A phenylalanine lies exposed on a beta sheet, with more aromatic rings beside it and arginine-bearing loops at the edges. This is the surface we are asking a nanobody to recognize, and it belongs to a cold-shock protein from Nitrobacteraceae.

Here is the target: MRSSGRVKFFSDRGFGFVIVDGGGEVFIHRSDLQESCRVDGELTLRPDDLVEFDVVDAGRGPRAVSVSREVCDAPTS

And here is the starting nanobody: QVQLVESGGGLVQAGGSLRLSCAASGFTTLNYVVYWYRQAPGKEREWVAAIVVSTGFTEYADSVKGRFTISRDNAKNTVYLQMNSLKPEDTAVYYCYVETASSYWGQGTQVTVSA

Structure prediction before any mutation:
Amino acid sequence: MRSSGRVKFFSDRGFGFVIVDGGGEVFIHRSDLQESCRVDGELTLRPDDLVEFDVVDAGRGPRAVSVSREVCDAPTS
Amino acid sequence: QVQLVESGGGLVQAGGSLRLSCAASGFTTLNYVVYWYRQAPGKEREWVAAIVVSTGFTEYADSVKGRFTISRDNAKNTVYLQMNSLKPEDTAVYYCYVETASSYWGQGTQVTVSA
Repeated sequence: MRSSGRVKFFSDRGFGFVIVDGGGEVFIHRSDLQESCRVDGELTLRPDDLVEFDVVDAGRGPRAVSVSREVCDAPTS
Repeated sequence: QVQLVESGGGLVQAGGSLRLSCAASGFTTLNYVVYWYRQAPGKEREWVAAIVVSTGFTEYADSVKGRFTISRDNAKNTVYLQMNSLKPEDTAVYYCYVETASSYWGQGTQVTVSA
């Protein structure tokens, strides 16, 4: 199940939270970022980035996984 | 209303141990991260350790790996920093920092490690 939301913050330590569309927050770790989150060779996010993700809860609370940043189509070439 | 209560600082000889506590009340979920930062005299504040309360995920600064352990007791809404093998270089004011929809800093607790 894919959810969507807006990055609240993402620290340089690789910890962050997303404000989930419809309410609530979910934890994100750098290890769960997909390639659309790469900026200048580094997997990272910035406040207010729009993201899609799955939420998993293996008995340790909810966590976002397979996190992708919303990407606009490339400009014409 | 959110409150942070830090405790456990003090004076200890090199090689000794201390356990710091950060009791966080007023939260209605476990969707927050607790950090420890420290600031030595004349230096910039530096990150020490973090724990994601909801999942138990932890990370440590390289300077403290193998010596410090961050842990949680969710029934008490308390996070601990167990500091072992303390060195004079660990002397600093240690701050608890909690982030959720808002951010909260503790008052700081002094840790002094004598040679």

Positions are numbered straight along each chain, with no antibody numbering scheme. All the structures and binding effects I describe are computer predictions, and none is a laboratory measurement.

Our phenylalanine is the target's F15, and its aromatic companions are F9, F17 and F27. At the outset, the binder's V33, A50, V52, F57 and E59 gather around F15, while its framework residue W47 rests against the target's R13. Each round makes substitutions in the parent sequence, meaning the best design so far, and is judged against it.

We begin with S102E, in the binder's CDR3, where the serine has no lasting contact with the target. Computed binding is essentially unchanged. The glutamate finds no partner either, which probably explains why the added charge is tolerated. The parent sequence stays as it is.

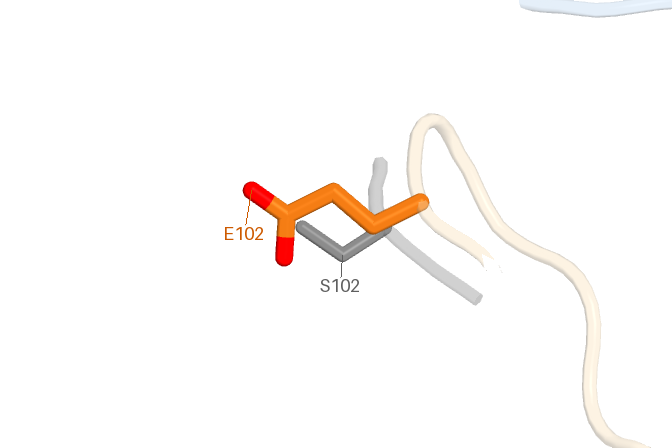
S102E, with the old binder laid onto the new pose and no target residue near enough to draw; close-ups show old side chains in gray, new ones in orange and target residues in blue. Throughout, dashed lines are the polar contacts of just the one model drawn; the description keeps to bonds found in a majority of the models.

Next comes T58N, at a CDR2 threonine that also stands clear of the target. This substitution is predicted to improve binding, and it enters the parent sequence. The asparagine makes no steady contact itself, but over in CDR3 the binder's A101 now rests on the target's K8. The effect seems indirect, and the contacts do not reveal its cause.

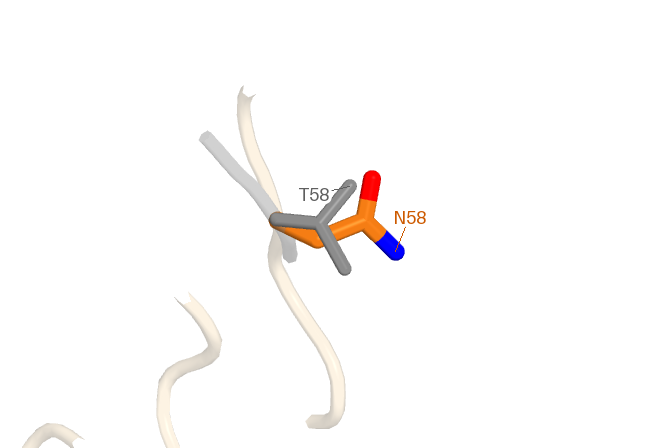
T58N, with no target residue close enough to be drawn.

Now take S54Q+T100F. The binder's S54, in CDR2, grazes the target's F17 and R60, and its T100, in CDR3, just reaches F9. The result is a large predicted loss, and we discard it. The variant has no reliable placement on the target. Both side chains grow, so there may be less room here than those light contacts suggest.

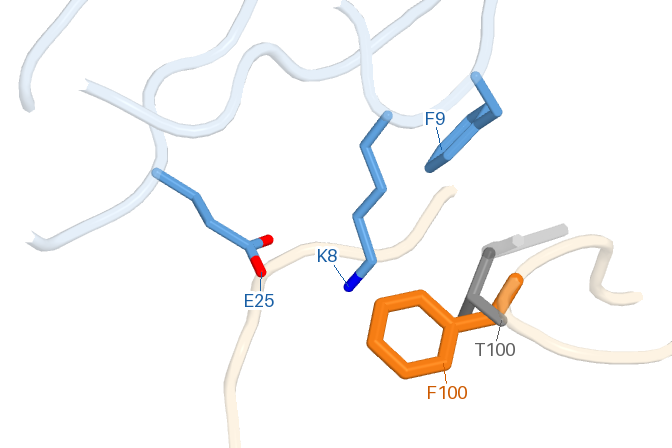
T100F near the target's K8, F9 and E25, with the variant laid onto the earlier design's pose.

Y32L+Y35F changes two CDR1 tyrosines. Y32 only brushes the target's F17, whereas Y35 hydrogen-bonds to the target's S11 and lies against R13. Computed binding goes down sharply, and the pair is dropped. No trustworthy complex emerges. Phenylalanine lacks the hydroxyl for that hydrogen bond, a plausible cause, although the leucine could also contribute.

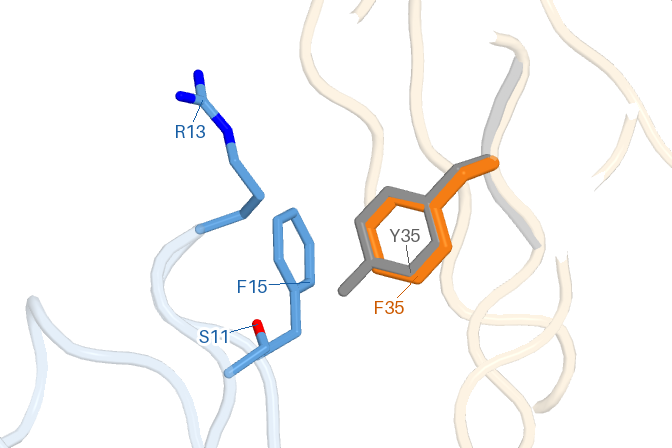
Y35F beside the target's S11, R13 and F15, with the variant laid onto the earlier design's pose.

What about T55E alone? This CDR2 threonine sits against the target's F27. The variant is a poorer predicted binder, so threonine stays. Its binding geometry is uncertain, but a carboxylate is costly to strip of water, and an aromatic face probably offers little in return, even with the target's arginines nearby.

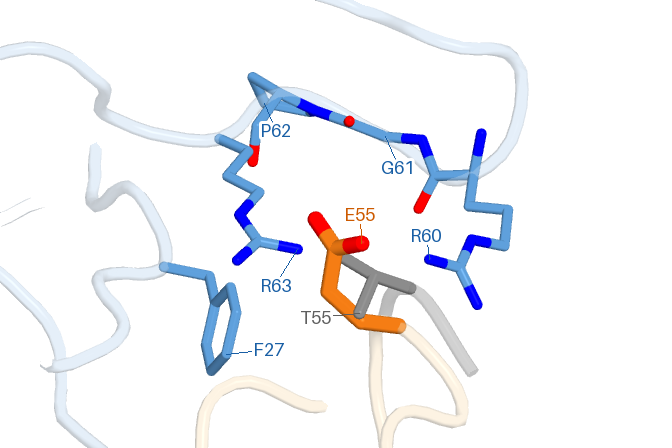
T55E among the target's F27, R60, G61, P62 and R63.

The following round is N31Y+T55I. The binder's N31, in CDR1, touches the target's F17 and E25, and T55 is still on F27. Together they give a predicted gain, and both are carried forward. Y31 keeps the asparagine's partners while presenting a broader surface to F17. I55 holds F27 and extends to the target's loop at R60 and G61. A hydrophobic side chain seems to suit position 55 better than a charged one, though we cannot divide the credit between the two substitutions.

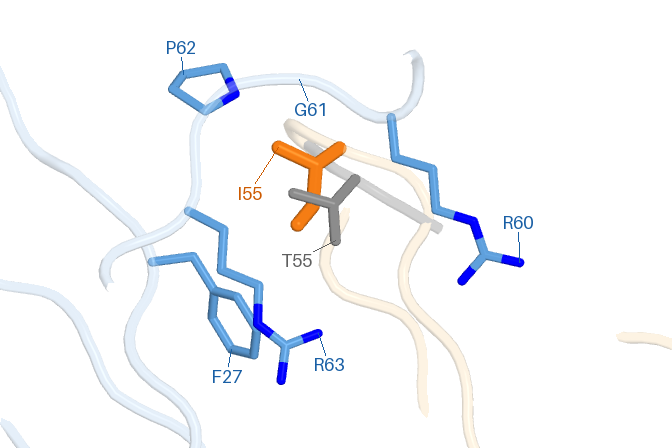
T55I with the target's F27 and loop residues R60, G61 and P62.

Y31W+V33I enlarges two CDR1 residues: the tyrosine on the target's F17 and E25, and the valine on F15. This is predicted to impair binding, and the parent sequence stands. W31 keeps the same partners, and I33 actually adds F9 to its contact with F15. Touching more of the target is therefore no guarantee, and the extra bulk may make the overall fit less comfortable.

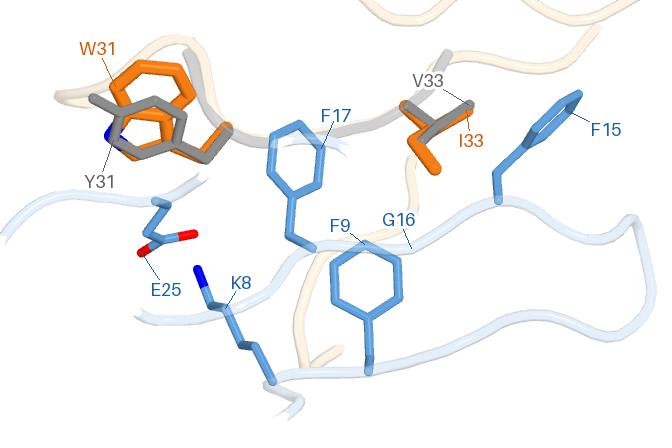
Y31W+V33I facing the target's K8, F9, F15, F17 and E25.

We turn to Y35W+F57L. The binder's Y35 has its hydrogen bond to S11 and its contact with R13, while F57, in CDR2, lies across the target's F15, F27 and H29. The combination is predicted to be severely damaging and is set aside. It cannot be positioned with any certainty. Tryptophan replaces the hydroxyl with a bulkier ring system, and leucine removes a flat face from an aromatic cluster, so either could be responsible.

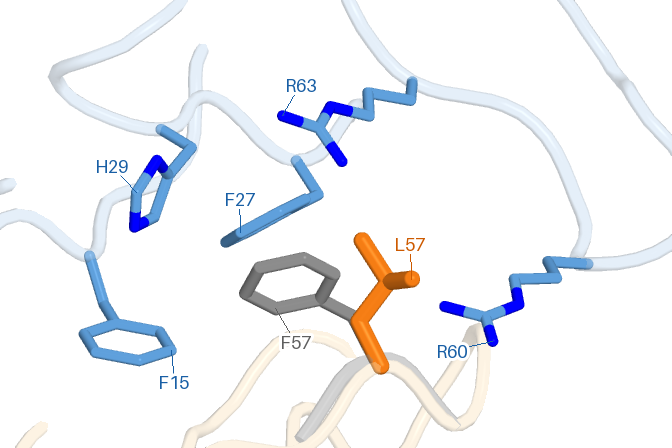
F57L near the target's F15, F27 and H29, with the variant laid onto the earlier design's pose.

V33F+Y35S puts a ring where the binder's valine meets the target's F15, and takes one away from beside S11 and R13. Computed binding falls a long way, so neither is kept. Again the placement is unreliable. Serine has a hydroxyl but probably lacks the reach, and phenylalanine may crowd F15. All three replacements of Y35 accompany large predicted losses, though each comes with a second substitution.

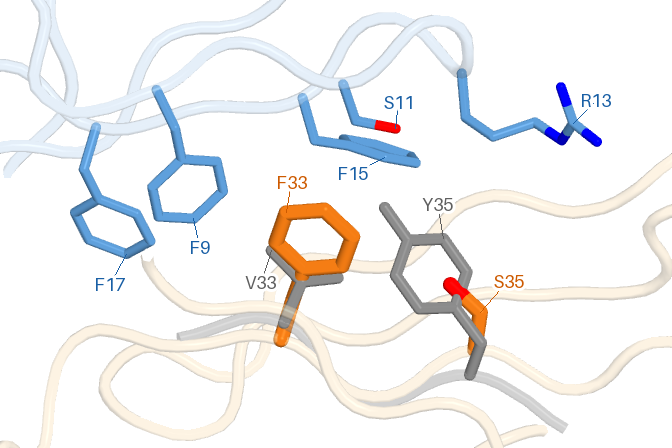
V33F+Y35S with the target's F9, S11, R13, F15 and F17.

Consider V34A+V53G, which trims a valine in CDR1 and another in CDR2, neither in sustained contact with the target. This is a better predicted binder, and it becomes the parent sequence. The new residues make no steady contacts either, yet things shift around them. The binder's S54 settles onto F17, its F57 reaches R63, and its G56 forms a backbone-to-backbone hydrogen bond with the target's R60. Its E99 loses touch with S11. My inference is that the smaller residues let CDR2 lie more closely along the target.

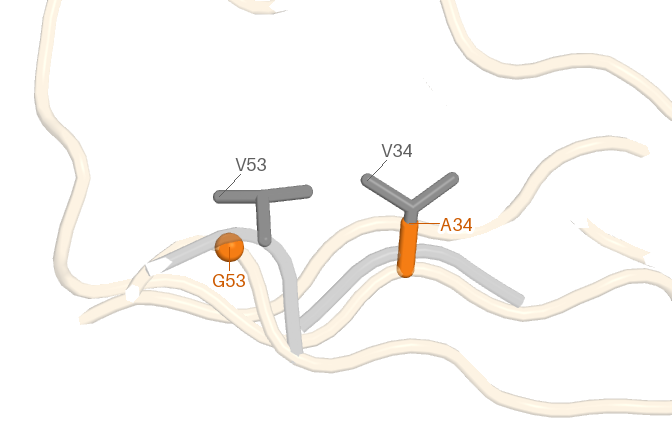
V34A+V53G, with no target residue within drawing range.

Staying in CDR2, we have G56F+F57W. The glycine supplies that backbone bond to the target's R60, and the phenylalanine touches F15, F27, H29 and R63. Computed binding goes up, and we keep both. F56 preserves the backbone pairing, gains further hydrogen bonding to R60 through its own backbone, and packs against that arginine. W57 meets the same partners as before with a larger ring system. Aromatic faces pair well with both arginines and other rings, so either substitution may be helping.

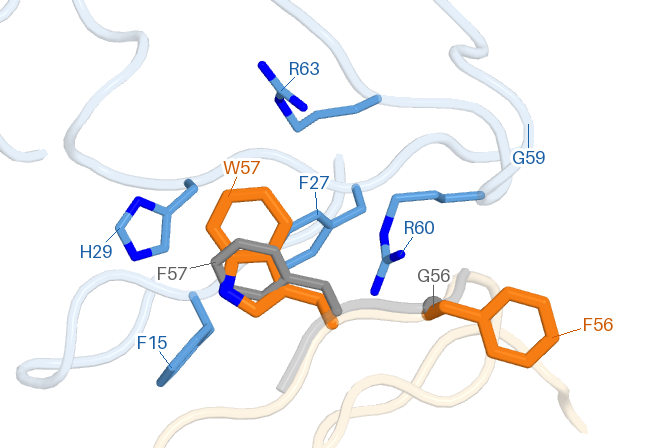
G56F+F57W with the target's F15, F27, H29, R60 and R63.

In Y31R+F56Y, the binder residues concerned are the tyrosine on F17 and E25 and the phenylalanine on R60. We see a heavy predicted loss, and the parent sequence is retained. R31 touches the same partners, but no salt bridge to E25 appears. Y56 keeps the backbone pairing and the packing with R60 but loses the additional hydrogen bond. The binder's W57 also leaves F15, and its A101 leaves K8, which suggests that the disturbance spreads across the interface.

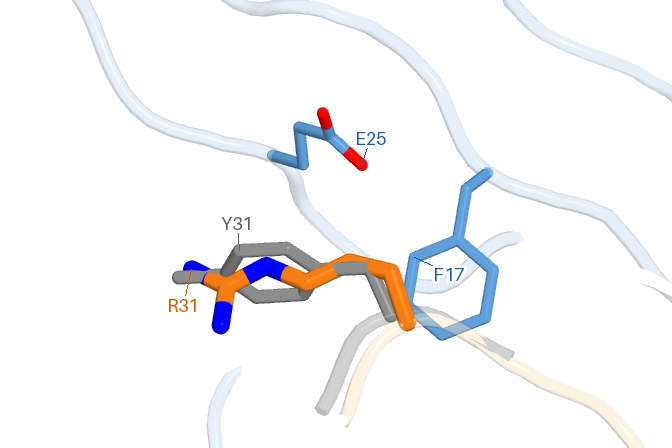
Y31R beside the target's F17 and E25.

Y31F+S54V alters two binder residues that share the target's F17, with Y31 also touching E25. The variant is a far poorer predicted binder and goes no further. There is no dependable complex to inspect. Both substitutions remove a hydroxyl, and valine adds a branch in what may be a tight spot, but the contacts do not settle which matters.

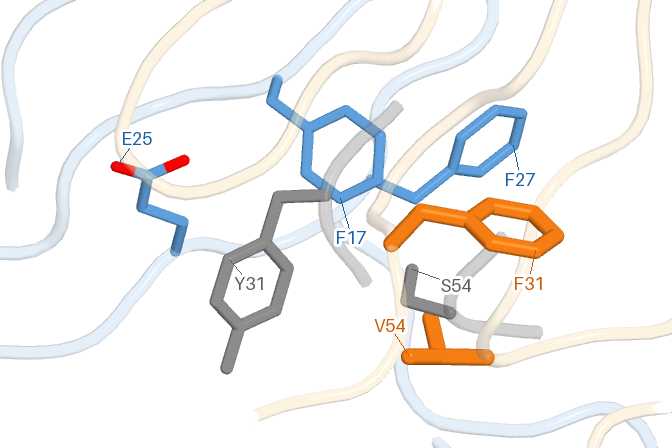
Y31F+S54V around the target's F17, E25 and F27.

Then there is L30N+Y32A, at two CDR1 residues that only skim the target's F17. The pair is predicted to be damaging, and we leave it behind. The replacements still skim F17, and the target's K8 gains hydrogen bonds from the binder's T100 and the backbone of Y31. However, W57 loses F15, just as it does with Y31R+F56Y. Polar bonds at the rim may be poor compensation for packing at the center.

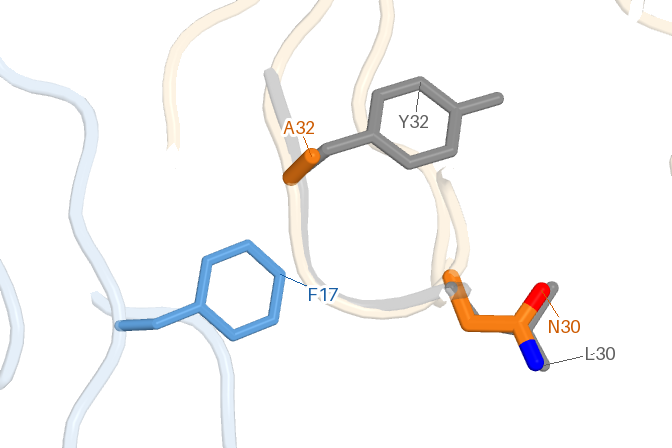
L30N+Y32A next to the target's F17.

Y31G+E99Y removes the binder's side chain on F17 and E25, and replaces the CDR3 glutamate that lies against the target's F9. This is predicted to impair binding greatly, so the parent sequence holds. No convincing arrangement is found. Glycine gives up the cover over F17, and tyrosine may be too large for the space beside F9.

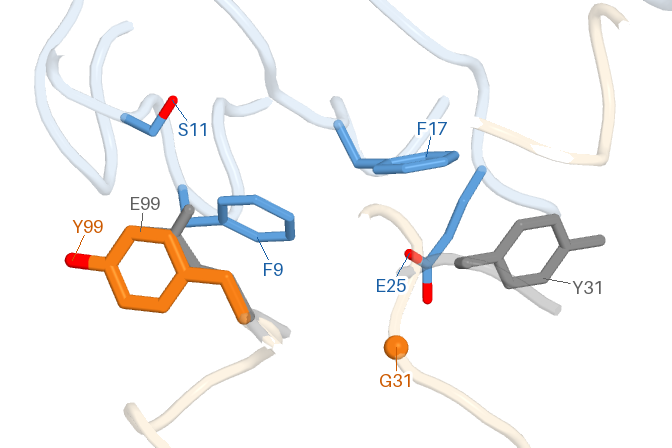
Y31G+E99Y near the target's F9, S11, F17 and E25, with the variant laid onto the earlier design's pose.

Back in CDR2, F56W+W57R changes the ring on the target's R60 and the ring spanning F15, F27, H29 and R63. Computed binding drops steeply, and the variant is rejected. Its position on the target is unresolved. Arginine at 57 would bring positive charge close to the target's R63 while giving up aromatic packing, a likely cost, though the larger ring at 56 may share the blame.

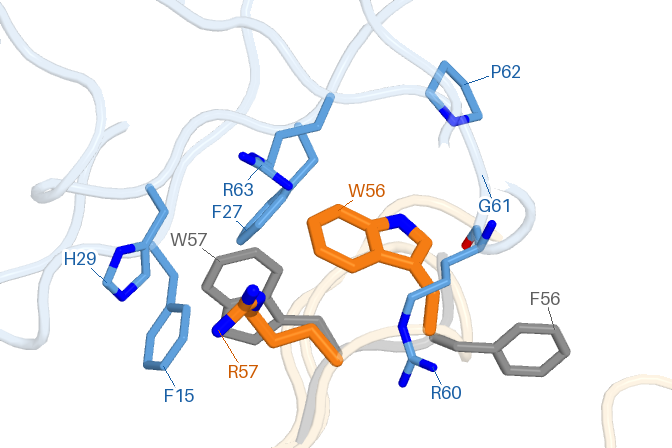
F56W+W57R by the target's F15, F27, H29, R60 and R63, with the variant laid onto the earlier design's pose.

A50F+V52Y introduces rings at two small CDR2 residues, the alanine on the target's F15 and the valine on F17 and F27. The predicted loss is large, and we keep the originals. The variant finds no well-defined seat. Since the small side chains already reach the target, big ones would probably hold the two surfaces apart.

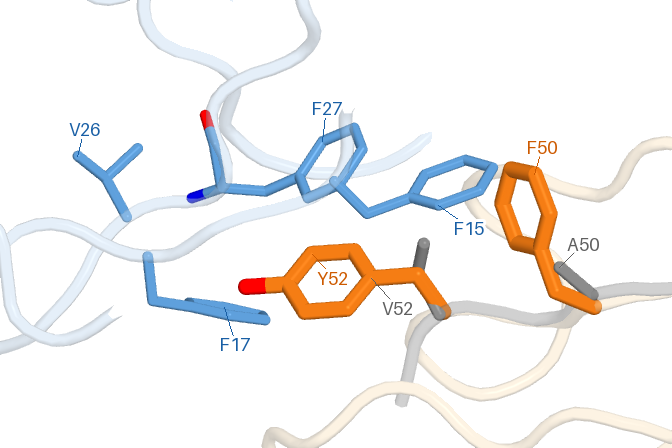
A50F+V52Y against the target's F15, F17 and F27, with the variant laid onto the earlier design's pose.

Now E99I+T100V makes CDR3 more hydrophobic, where the glutamate rests on the target's F9 and the threonine lightly touches it. This is a much poorer predicted binder, and it is not adopted. I99 still meets F9, and V100 grazes K8 and F9. The backbone of the binder's Y31 gains a hydrogen bond to K8, while A101 loses its contact there. These modest shifts do not readily explain so large an effect.

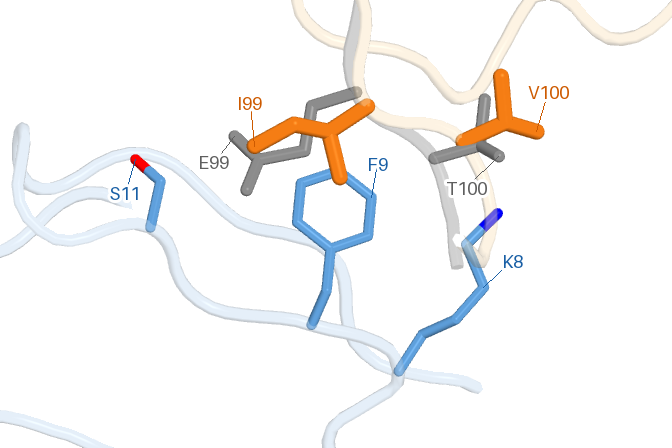
E99I+T100V with the target's K8, F9 and S11.

The best design overall is therefore the one from the G56F+F57W round, carrying N31Y+V34A+V53G+T55I+G56F+F57W+T58N. It is a far better predicted binder than the start, although its modelled interface is only moderately certain.

Its sequence is: QVQLVESGGGLVQAGGSLRLSCAASGFTTLYYVAYWYRQAPGKEREWVAAIVGSIFWNEYADSVKGRFTISRDNAKNTVYLQMNSLKPEDTAVYYCYVETASSYWGQGTQVTVSA

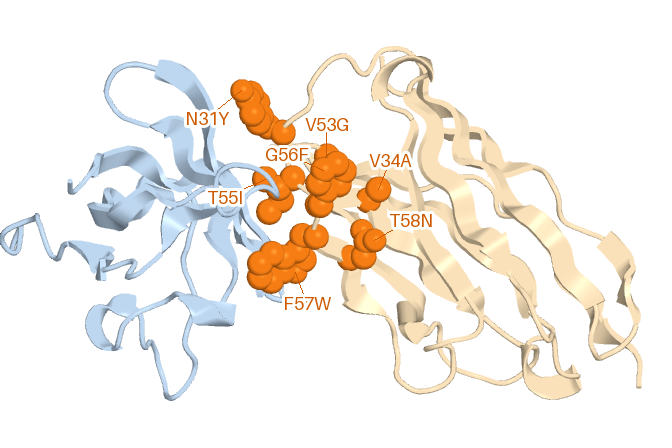
The whole final complex, with the target in pale blue, the binder in pale orange and side chains that differ from the start as orange spheres.

So what does this target want? Remembering that most substitutions come in pairs, the predictions favor compact binder residues over its central phenylalanines: V33, A50 and V52, with a small S54 beside F17. Around these they favor larger side chains, with tyrosine at 31 on F17 and E25, hydrophobic isoleucine at 55 on F27, G61 and P62, phenylalanine at 56 on R60, and tryptophan at 57 across F15, F27, H29 and R63. Small residues at 34 and 53 and asparagine at 58 appear to help indirectly.

The favored design also keeps specific hydrogen bonds, from the binder's Y35 to S11, its E59 to H29, and its backbone at 56 to R60. Its W47 stays on R13, E99 on F9 and A101 on K8. The predictions argue against adding bulk at the center, placing a negative charge at 55, replacing Y31 or Y35, losing the ring at 57, or making positions 99 and 100 hydrophobic together. They favor a binder that fits closely over F15 and spreads its larger side chains around it.